The starting design was a nanobody set against a YgjP-like metallopeptidase domain-containing protein from Oscillatoriales, with its CDR3 loop running along one of the target's strands.

Target sequence: MTTSKSPTDYQITIAQIPVQVIRKSIKNLHIGVYPPEGRVRVAAPLHFTDDNIRLAIISRLSWIKKHQAKFAAQPRQSPR

Starting nanobody: QVQLVESGGGLAKPGGSLRLSCVATGTVHELLLMGWYRQAPGKDRELVAEITKSGNTKYADSVKGRFTISRDDAKNAVYLQMSDLKSEDTAVYYCNIWDLIDRGYGFTVYDYWGQGTRVTVSS

Modelled complex:
Amino acid sequence: MTTSKSPTDYQITIAQIPVQVIRKSIKNLHIGVYPPEGRVRVAAPLHFTDDNIRLAIISRLSWIKKHQAKFAAQPRQSPR
Amino acid sequence: QVQLVESGGGLAKPGGSLRLSCVATGTVHELLLMGWYRQAPGKDRELVAEITKSGNTKYADSVKGRFTISRDDAKNAVYLQMSDLKSEDTAVYYCNIWDLIDRGYGFTVYDYWGQGTRVTVSS
């Protein structure tokens, strides 16, 4: 049984962080952390490998986790 | 804008040595990865060596034990010391760097390439 996957829109796991990879006809790699859950998305040039993406993500792992924690704190804080 | 200036190529005899240099000029932020690729006539470009900011290295099997990559972050430079050169090492060698820039809600890796420097190894 094979699951359906898009070769240009898929997920990988890096240091226990799920990362959505979207491959595009672009020159540079872009990584963002998005609300509400702190989802990590990568817009990757077609020639970047998954190993290239891992290197970039690992180089900013603390930054990613910090932003994920920021999103997890919102909006769970109730005003009085 | 980043520009790469390559030097150190040329003619060598088998068993000889050459040292390639590549300096990144302009506004450089964080050089995440620096490396060297090569392309021989009629062949695909291949990785020769790369070095991360933390100092981790990777080499093509064909050059292990003969080539050494290093970087100097104060000069924004990467070097390839080539020893025990063989005719199979004849190629155009390209410097490659990744400059990483933080951008508010994310970050971007910019992929820069040199124009290439020719290395010819012949008797």
């Amino acid at each position: 049984m094979t699951t359906s996957k898009s070769p240009t829109d898929y997920q990988i796991t890096i240091a226990q962080i799920p990362v959505q990879v979207i491959r595009k006809s672009i020159k540079n790699l872009h990584i963002g952390v998005y609300p509400p859950e702190g989802r990590v998305r990568v817009a990757a040039p077609l020639h970047f490998t998954d190993d290239n993406i891992r290197l970039a993500i690992i180089s900013r792992l603390s930054w990613i986790k910090k932003h994920q924690a920021k999103f997890a704190a919102q909006p769970r804080q109730s005003p009085r | 804008q980043v520009q790469l200036v390559e030097s150190g190529g040329g003619l060598a005899k088998p068993g000889g040595s050459l040292r390639l240099s590549c300096v990144a000029t302009g506004t450089v932020h964080e050089l995440l990865l620096m490396g060297w690729y090569r392309q021989a006539p009629g062949k695909d470009r291949e990785l020769v060596a790369e070095i991360t900011k933390s100092g981790n290295t990777k080499y093509a099997d064909s050059v292990k034990g003969r080539f050494t990559i290093s970087r100097d972050d104060a000069k924004n430079a990467v070097y390839l010391q080539m020893s025990d050169l063989k005719s199979e090492d004849t190629a155009v060698y390209y410097c490659n760097i990744w400059d990483l820039i933080d951008r508010g809600y994310g970050f971007t890796v910019y992929d820069y390439w040199g124009q290439g420097t020719r290395v010819t190894v012949s008797s």

With each chain numbered sequentially, not by an antibody scheme, binder Tyr105, Phe107 and Val109 formed backbone hydrogen bonds with target Val33, Ile31 and Leu29. On the neighbouring helical surface, binder Leu32 and Leu33 covered target Leu55, while binder Glu30 and Asp102 made salt bridges to target Arg60. All structures and outcomes here were computed, and none was confirmed by experiment.

## Step 1: Trp98 and Val109

W98I and V109I were predicted to weaken binding greatly relative to the starting baseline. Trp98 had rested on target Phe48 and Asn52, and Val109 on target Leu29, but the variant could not be placed reliably. Losing the broad indole surface was a possible cause.

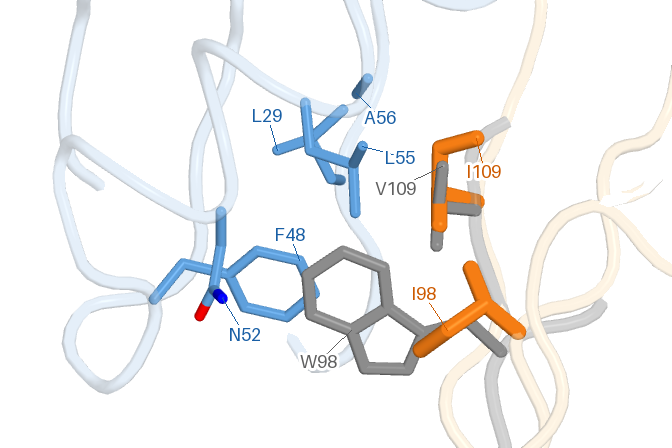
W98I and V109I near target Leu29, Phe48 and Asn52, with old side chains gray, new ones orange and target residues blue. Dashes in these pictures mark polar contacts in a single prediction; some don't hold up in repeat predictions, and the text doesn't count them.

## Step 2: Leu100 and Thr108

L100D with T108Q was predicted to be severely damaging. Leu100 had lain against target Arg60, and Thr108 had hydrogen-bonded to target His30. Although aspartate can pair with arginine and glutamine can form hydrogen bonds, no dependable binding arrangement emerged.

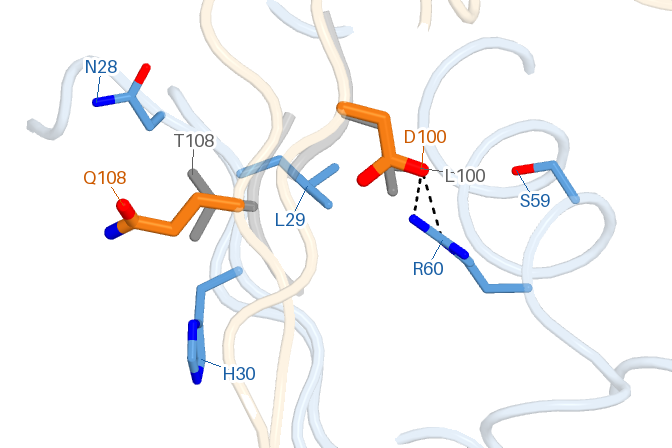
L100D and T108Q beside target His30 and Arg60.

## Step 3: Asp102 and Gly106

Together, D102F and G106S were predicted to strengthen binding greatly, and they entered the baseline. Position 102 exchanged its salt bridge for packing against target Arg60 and Trp63, whose flat groups suit an aromatic neighbour. Ser106 met target His30, where glycine had only grazed the target. Binder Tyr105 also gained contacts with target His67, Lys70 and Phe71, while some packing at target Leu55 and Ala56 was lost. The new contacts apparently outweighed the losses, though neither edit was isolated.

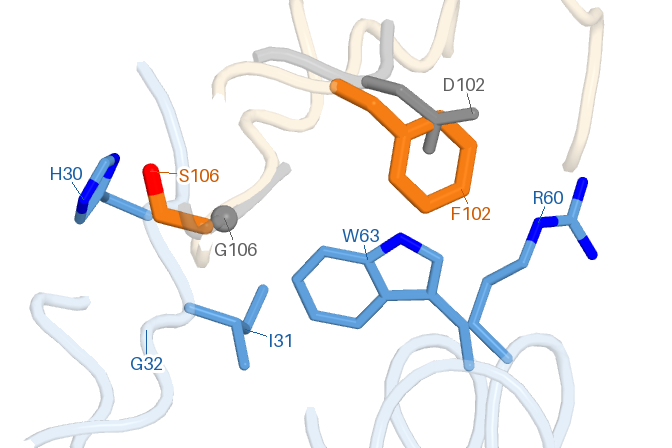
D102F and G106S with target His30, Arg60 and Trp63.

## Step 4: Tyr105 and Val109

Weaker binding was predicted for Y105K with V109I. Both backbone hydrogen bonds survived, and Ile109 additionally reached target Ala56. Lys105, however, touched target Tyr34 in place of His67, Lys70 and Phe71, and binder Phe107 lost target Ile64. Reduced contact with that helix may explain the cost.

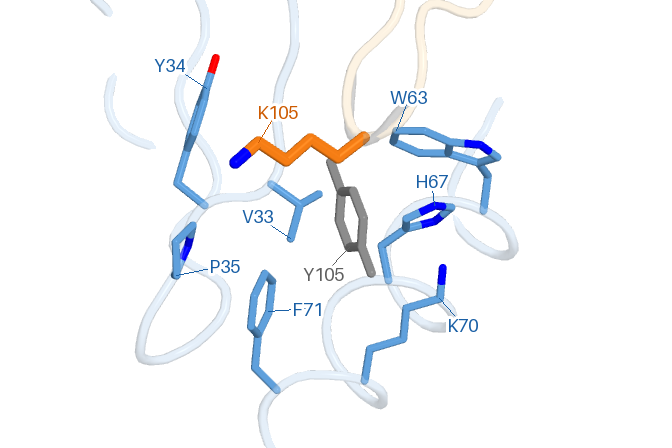
Y105K among target Tyr34, His67, Lys70 and Phe71.

## Step 5: Leu33 and Trp98

The edits L33E and W98T were predicted to be highly damaging, and left the nanobody's placement uncertain. Both original residues had touched target Leu55, with Trp98 also covering target Phe48 and Asn52. A charge and a small polar group were probably poor partners for this largely hydrophobic patch.

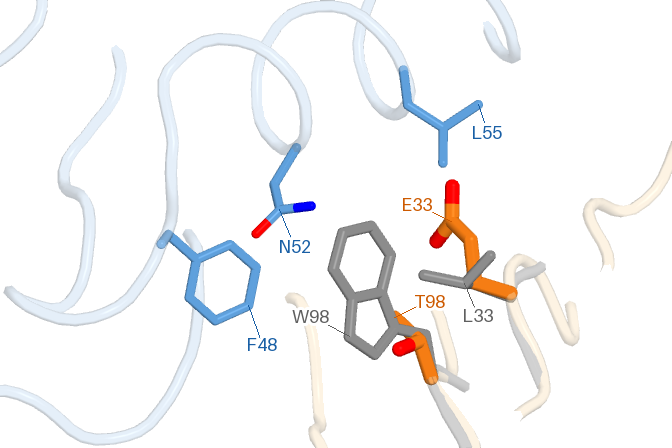
L33E and W98T, overlaid on the earlier pose, near target Phe48, Asn52 and Leu55.

## Step 6: Glu30 and Phe107

Combining E30Q with F107S was predicted to weaken binding sharply. The edits removed a charge paired with target Arg60 and a ring seated among target Ile31, Arg60, Trp63 and Ile64. No trustworthy complex remained to show which loss mattered more.

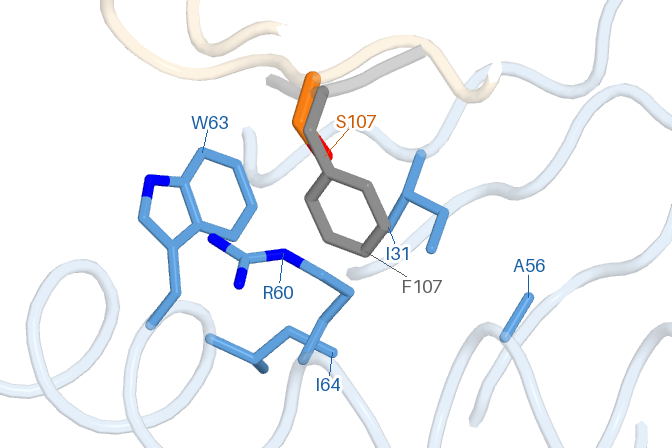
F107S amid target Ile31, Arg60, Trp63 and Ile64.

## Step 7: Phe102 and Tyr105

F102Y and Y105A were predicted to be advantageous and were carried forward. Tyr102 retained the packing against target Arg60 and Trp63 and added a hydrogen bond to that arginine. Ala105 gave up target Lys70 and Phe71, but still touched His67 and held the backbone bond to Val33. A large ring at binder position 105 thus appeared dispensable.

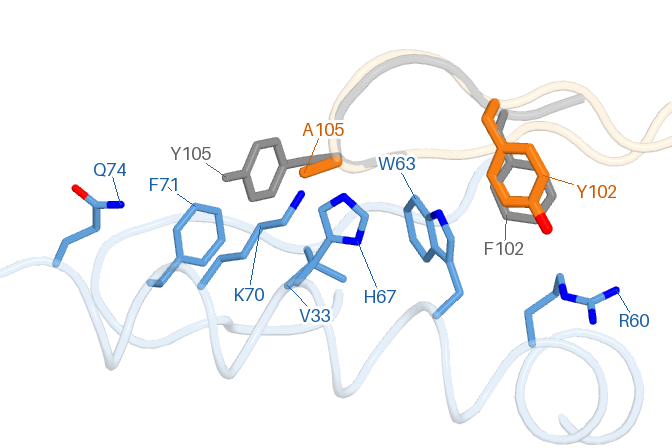
F102Y and Y105A with target Val33, Arg60, Trp63 and His67.

## Step 8: Phe107 and Val109

For F107Y with V109K, the prediction was much weaker binding, with no settled pose. The original side chains had lain on target Ile31 and Leu29, respectively. Burying a hydroxyl or a charge in such nonpolar surroundings sacrifices interactions with water, so either edit could have been responsible.

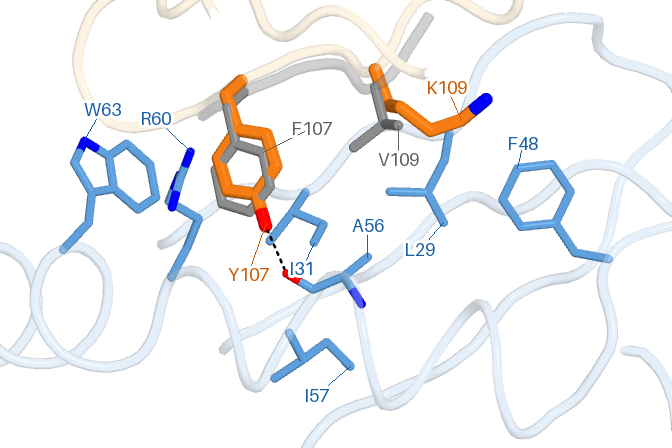
F107Y and V109K near target Leu29, Ile31 and Trp63.

## Step 9: Tyr102 and Val109

Y102F and V109T were predicted to be very damaging, and the variant lacked a reliable pose. One edit removed the hydroxyl available to target Arg60, and the other introduced one beside target Leu29. Since Phe102 had served in an earlier baseline, polarity at 109 was the likelier cause, despite threonine's similar shape to valine.

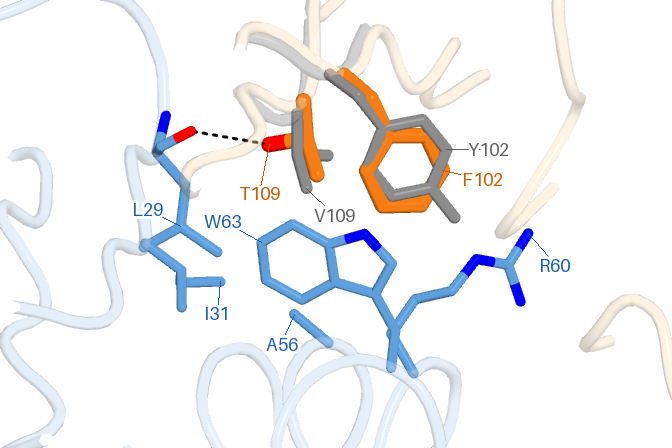
Y102F and V109T with target Leu29, Arg60 and Trp63.

## Step 10: Leu32 and Phe107

L32G with F107S was predicted to weaken binding substantially. Gly32 lost the contact with target Ser59. Ser107 preserved the backbone bond to target Ile31, but its packing shrank to target Trp63 alone. New hydrogen bonds to target His67 and Asn28 apparently could not compensate for the missing hydrophobic bulk.

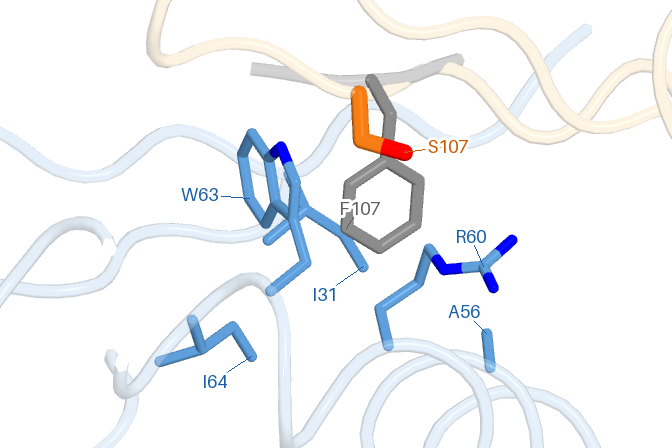
F107S beside target Ile31, Arg60 and Trp63.

## Step 11: Gly104 and Ala105

The pair G104Y and A105L was predicted to be damaging. Tyr104, like glycine before it, merely brushed target Trp63 and His67. Leu105 kept the backbone bond to target Val33 and traded target His67 for Phe71. The added bulk gained little, although these contacts did not clearly explain the decline.

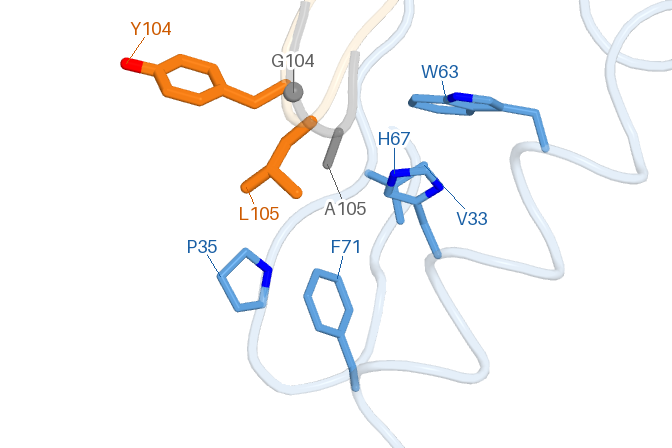
G104Y and A105L near target Trp63, His67 and Phe71.

## Step 12: Ala105 and Val109

A large loss of binding was predicted for A105E with V109R. Two small nonpolar residues, paired with target Val33 and Leu29, became long and charged, and no convincing pose was found. This fitted a need for nonpolar character at 109, though Glu105 may have contributed.

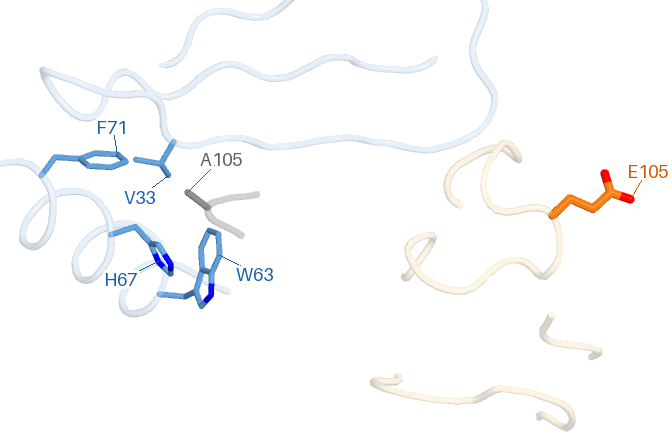
A105E, overlaid on the earlier pose, beside target Val33, His67 and Phe71.

## Step 13: Glu30 and Asp111

E30L and D111P were predicted to strengthen binding, giving a new baseline. Leu30 surrendered the salt bridge and scarcely reached target Arg60, so that charge pair was evidently not essential. Pro111 kept the contact with target Phe48 and added packing against Asn28. Its ring may also have stiffened CDR3, but the benefit could not be assigned to one edit.

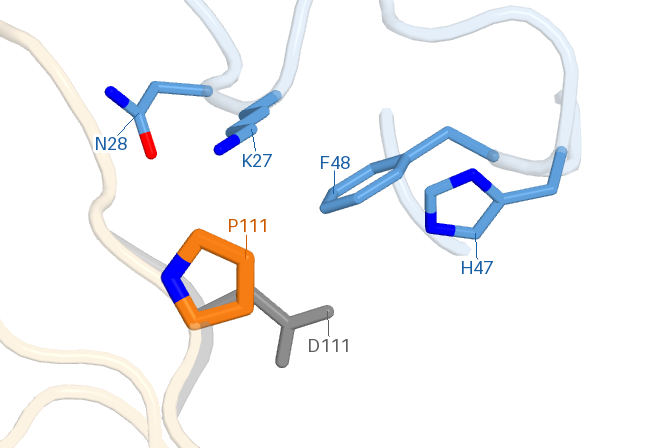
D111P with target Asn28, His47 and Phe48.

## Step 14: Ala105 and Val109

Introducing A105Y and V109L was predicted to weaken binding. Tyr105 recovered target Lys70 and Phe71, Leu109 added target Ala56, and both backbone bonds persisted. The contacts did not account for the result: touching more of the target was no guarantee of improvement.

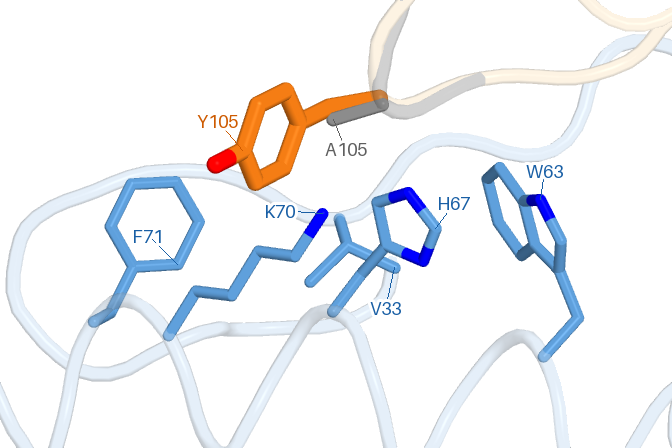
A105Y among target Val33, His67, Lys70 and Phe71.

## Step 15: Phe107 and Thr108

F107T with T108F was predicted to be strongly damaging. Thr107 hydrogen-bonded to target Arg60 but lost the packing against Ile31, Trp63 and Ile64. Phe108 lay against target His30 without the former hydrogen bond. The nanobody shifted, and its backbone bond to target Val33 broke, suggesting that a ring one position along could not replace Phe107.

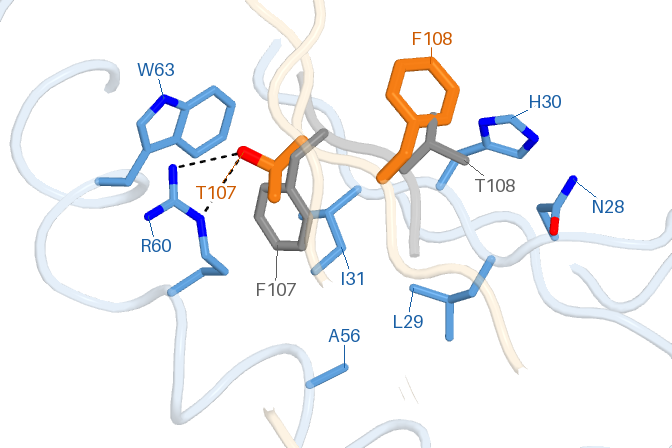
F107T and T108F near target His30, Ile31, Arg60 and Trp63.

## Step 16: Leu30 and Tyr102

Binding was predicted to weaken with L30N and Y102F. Position 30 went from marginal contact with target Arg60 to no consistent contact. Phe102 still packed against target Arg60 and Trp63 but lacked the hydrogen bond, which supported, without proving, a role for the tyrosine hydroxyl.

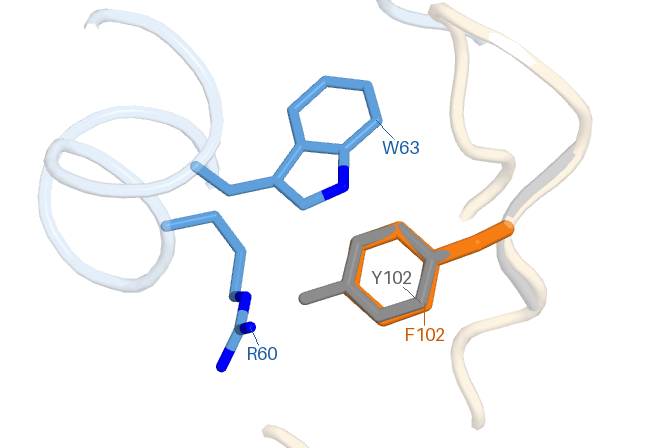
Y102F beside target Arg60 and Trp63.

## The resulting design

The best design was the baseline from step 13, carrying E30L, D102Y, Y105A, G106S and D111P. Its interface was confidently modelled, and it was predicted to bind far more strongly than the start.

Final nanobody: QVQLVESGGGLAKPGGSLRLSCVATGTVHLLLLMGWYRQAPGKDRELVAEITKSGNTKYADSVKGRFTISRDDAKNAVYLQMSDLKSEDTAVYYCNIWDLIYRGASFTVYPYWGQGTRVTVSS

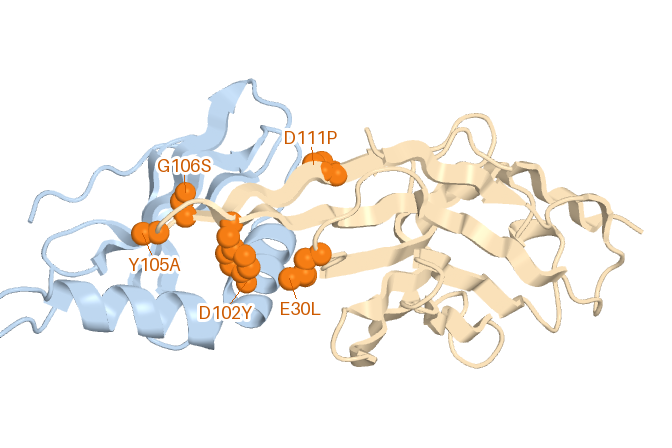
The final complex, with the target pale blue, the binder pale orange and side chains that differ from the start as orange spheres.

The predictions favored a CDR3 whose backbone at 105, 107 and 109 paired with target Val33, Ile31 and Leu29. Along it, they preferred alanine at 105, phenylalanine at 107 between strand and helix, and compact, nonpolar valine at 109. Tyrosine at 102 supplied both a ring and a hydrogen bond for the target's Arg60 and Trp63 surface, while Ser106 and Pro111 added packing. The binder also retained Trp98 and Leu33 over target Leu55, Leu32 and Leu100 against target Arg60, and Thr108 bonded to target His30.

Because edits came in pairs, these individual preferences remained inferences. The predictions disfavored variants that shrank the rings at 98 or 107, made 109 polar or larger, added bulk around Ala105, or put charges into hydrophobic contacts. Even at target Arg60, they favored a design with packing and a hydrogen bond over the one with the original salt bridges.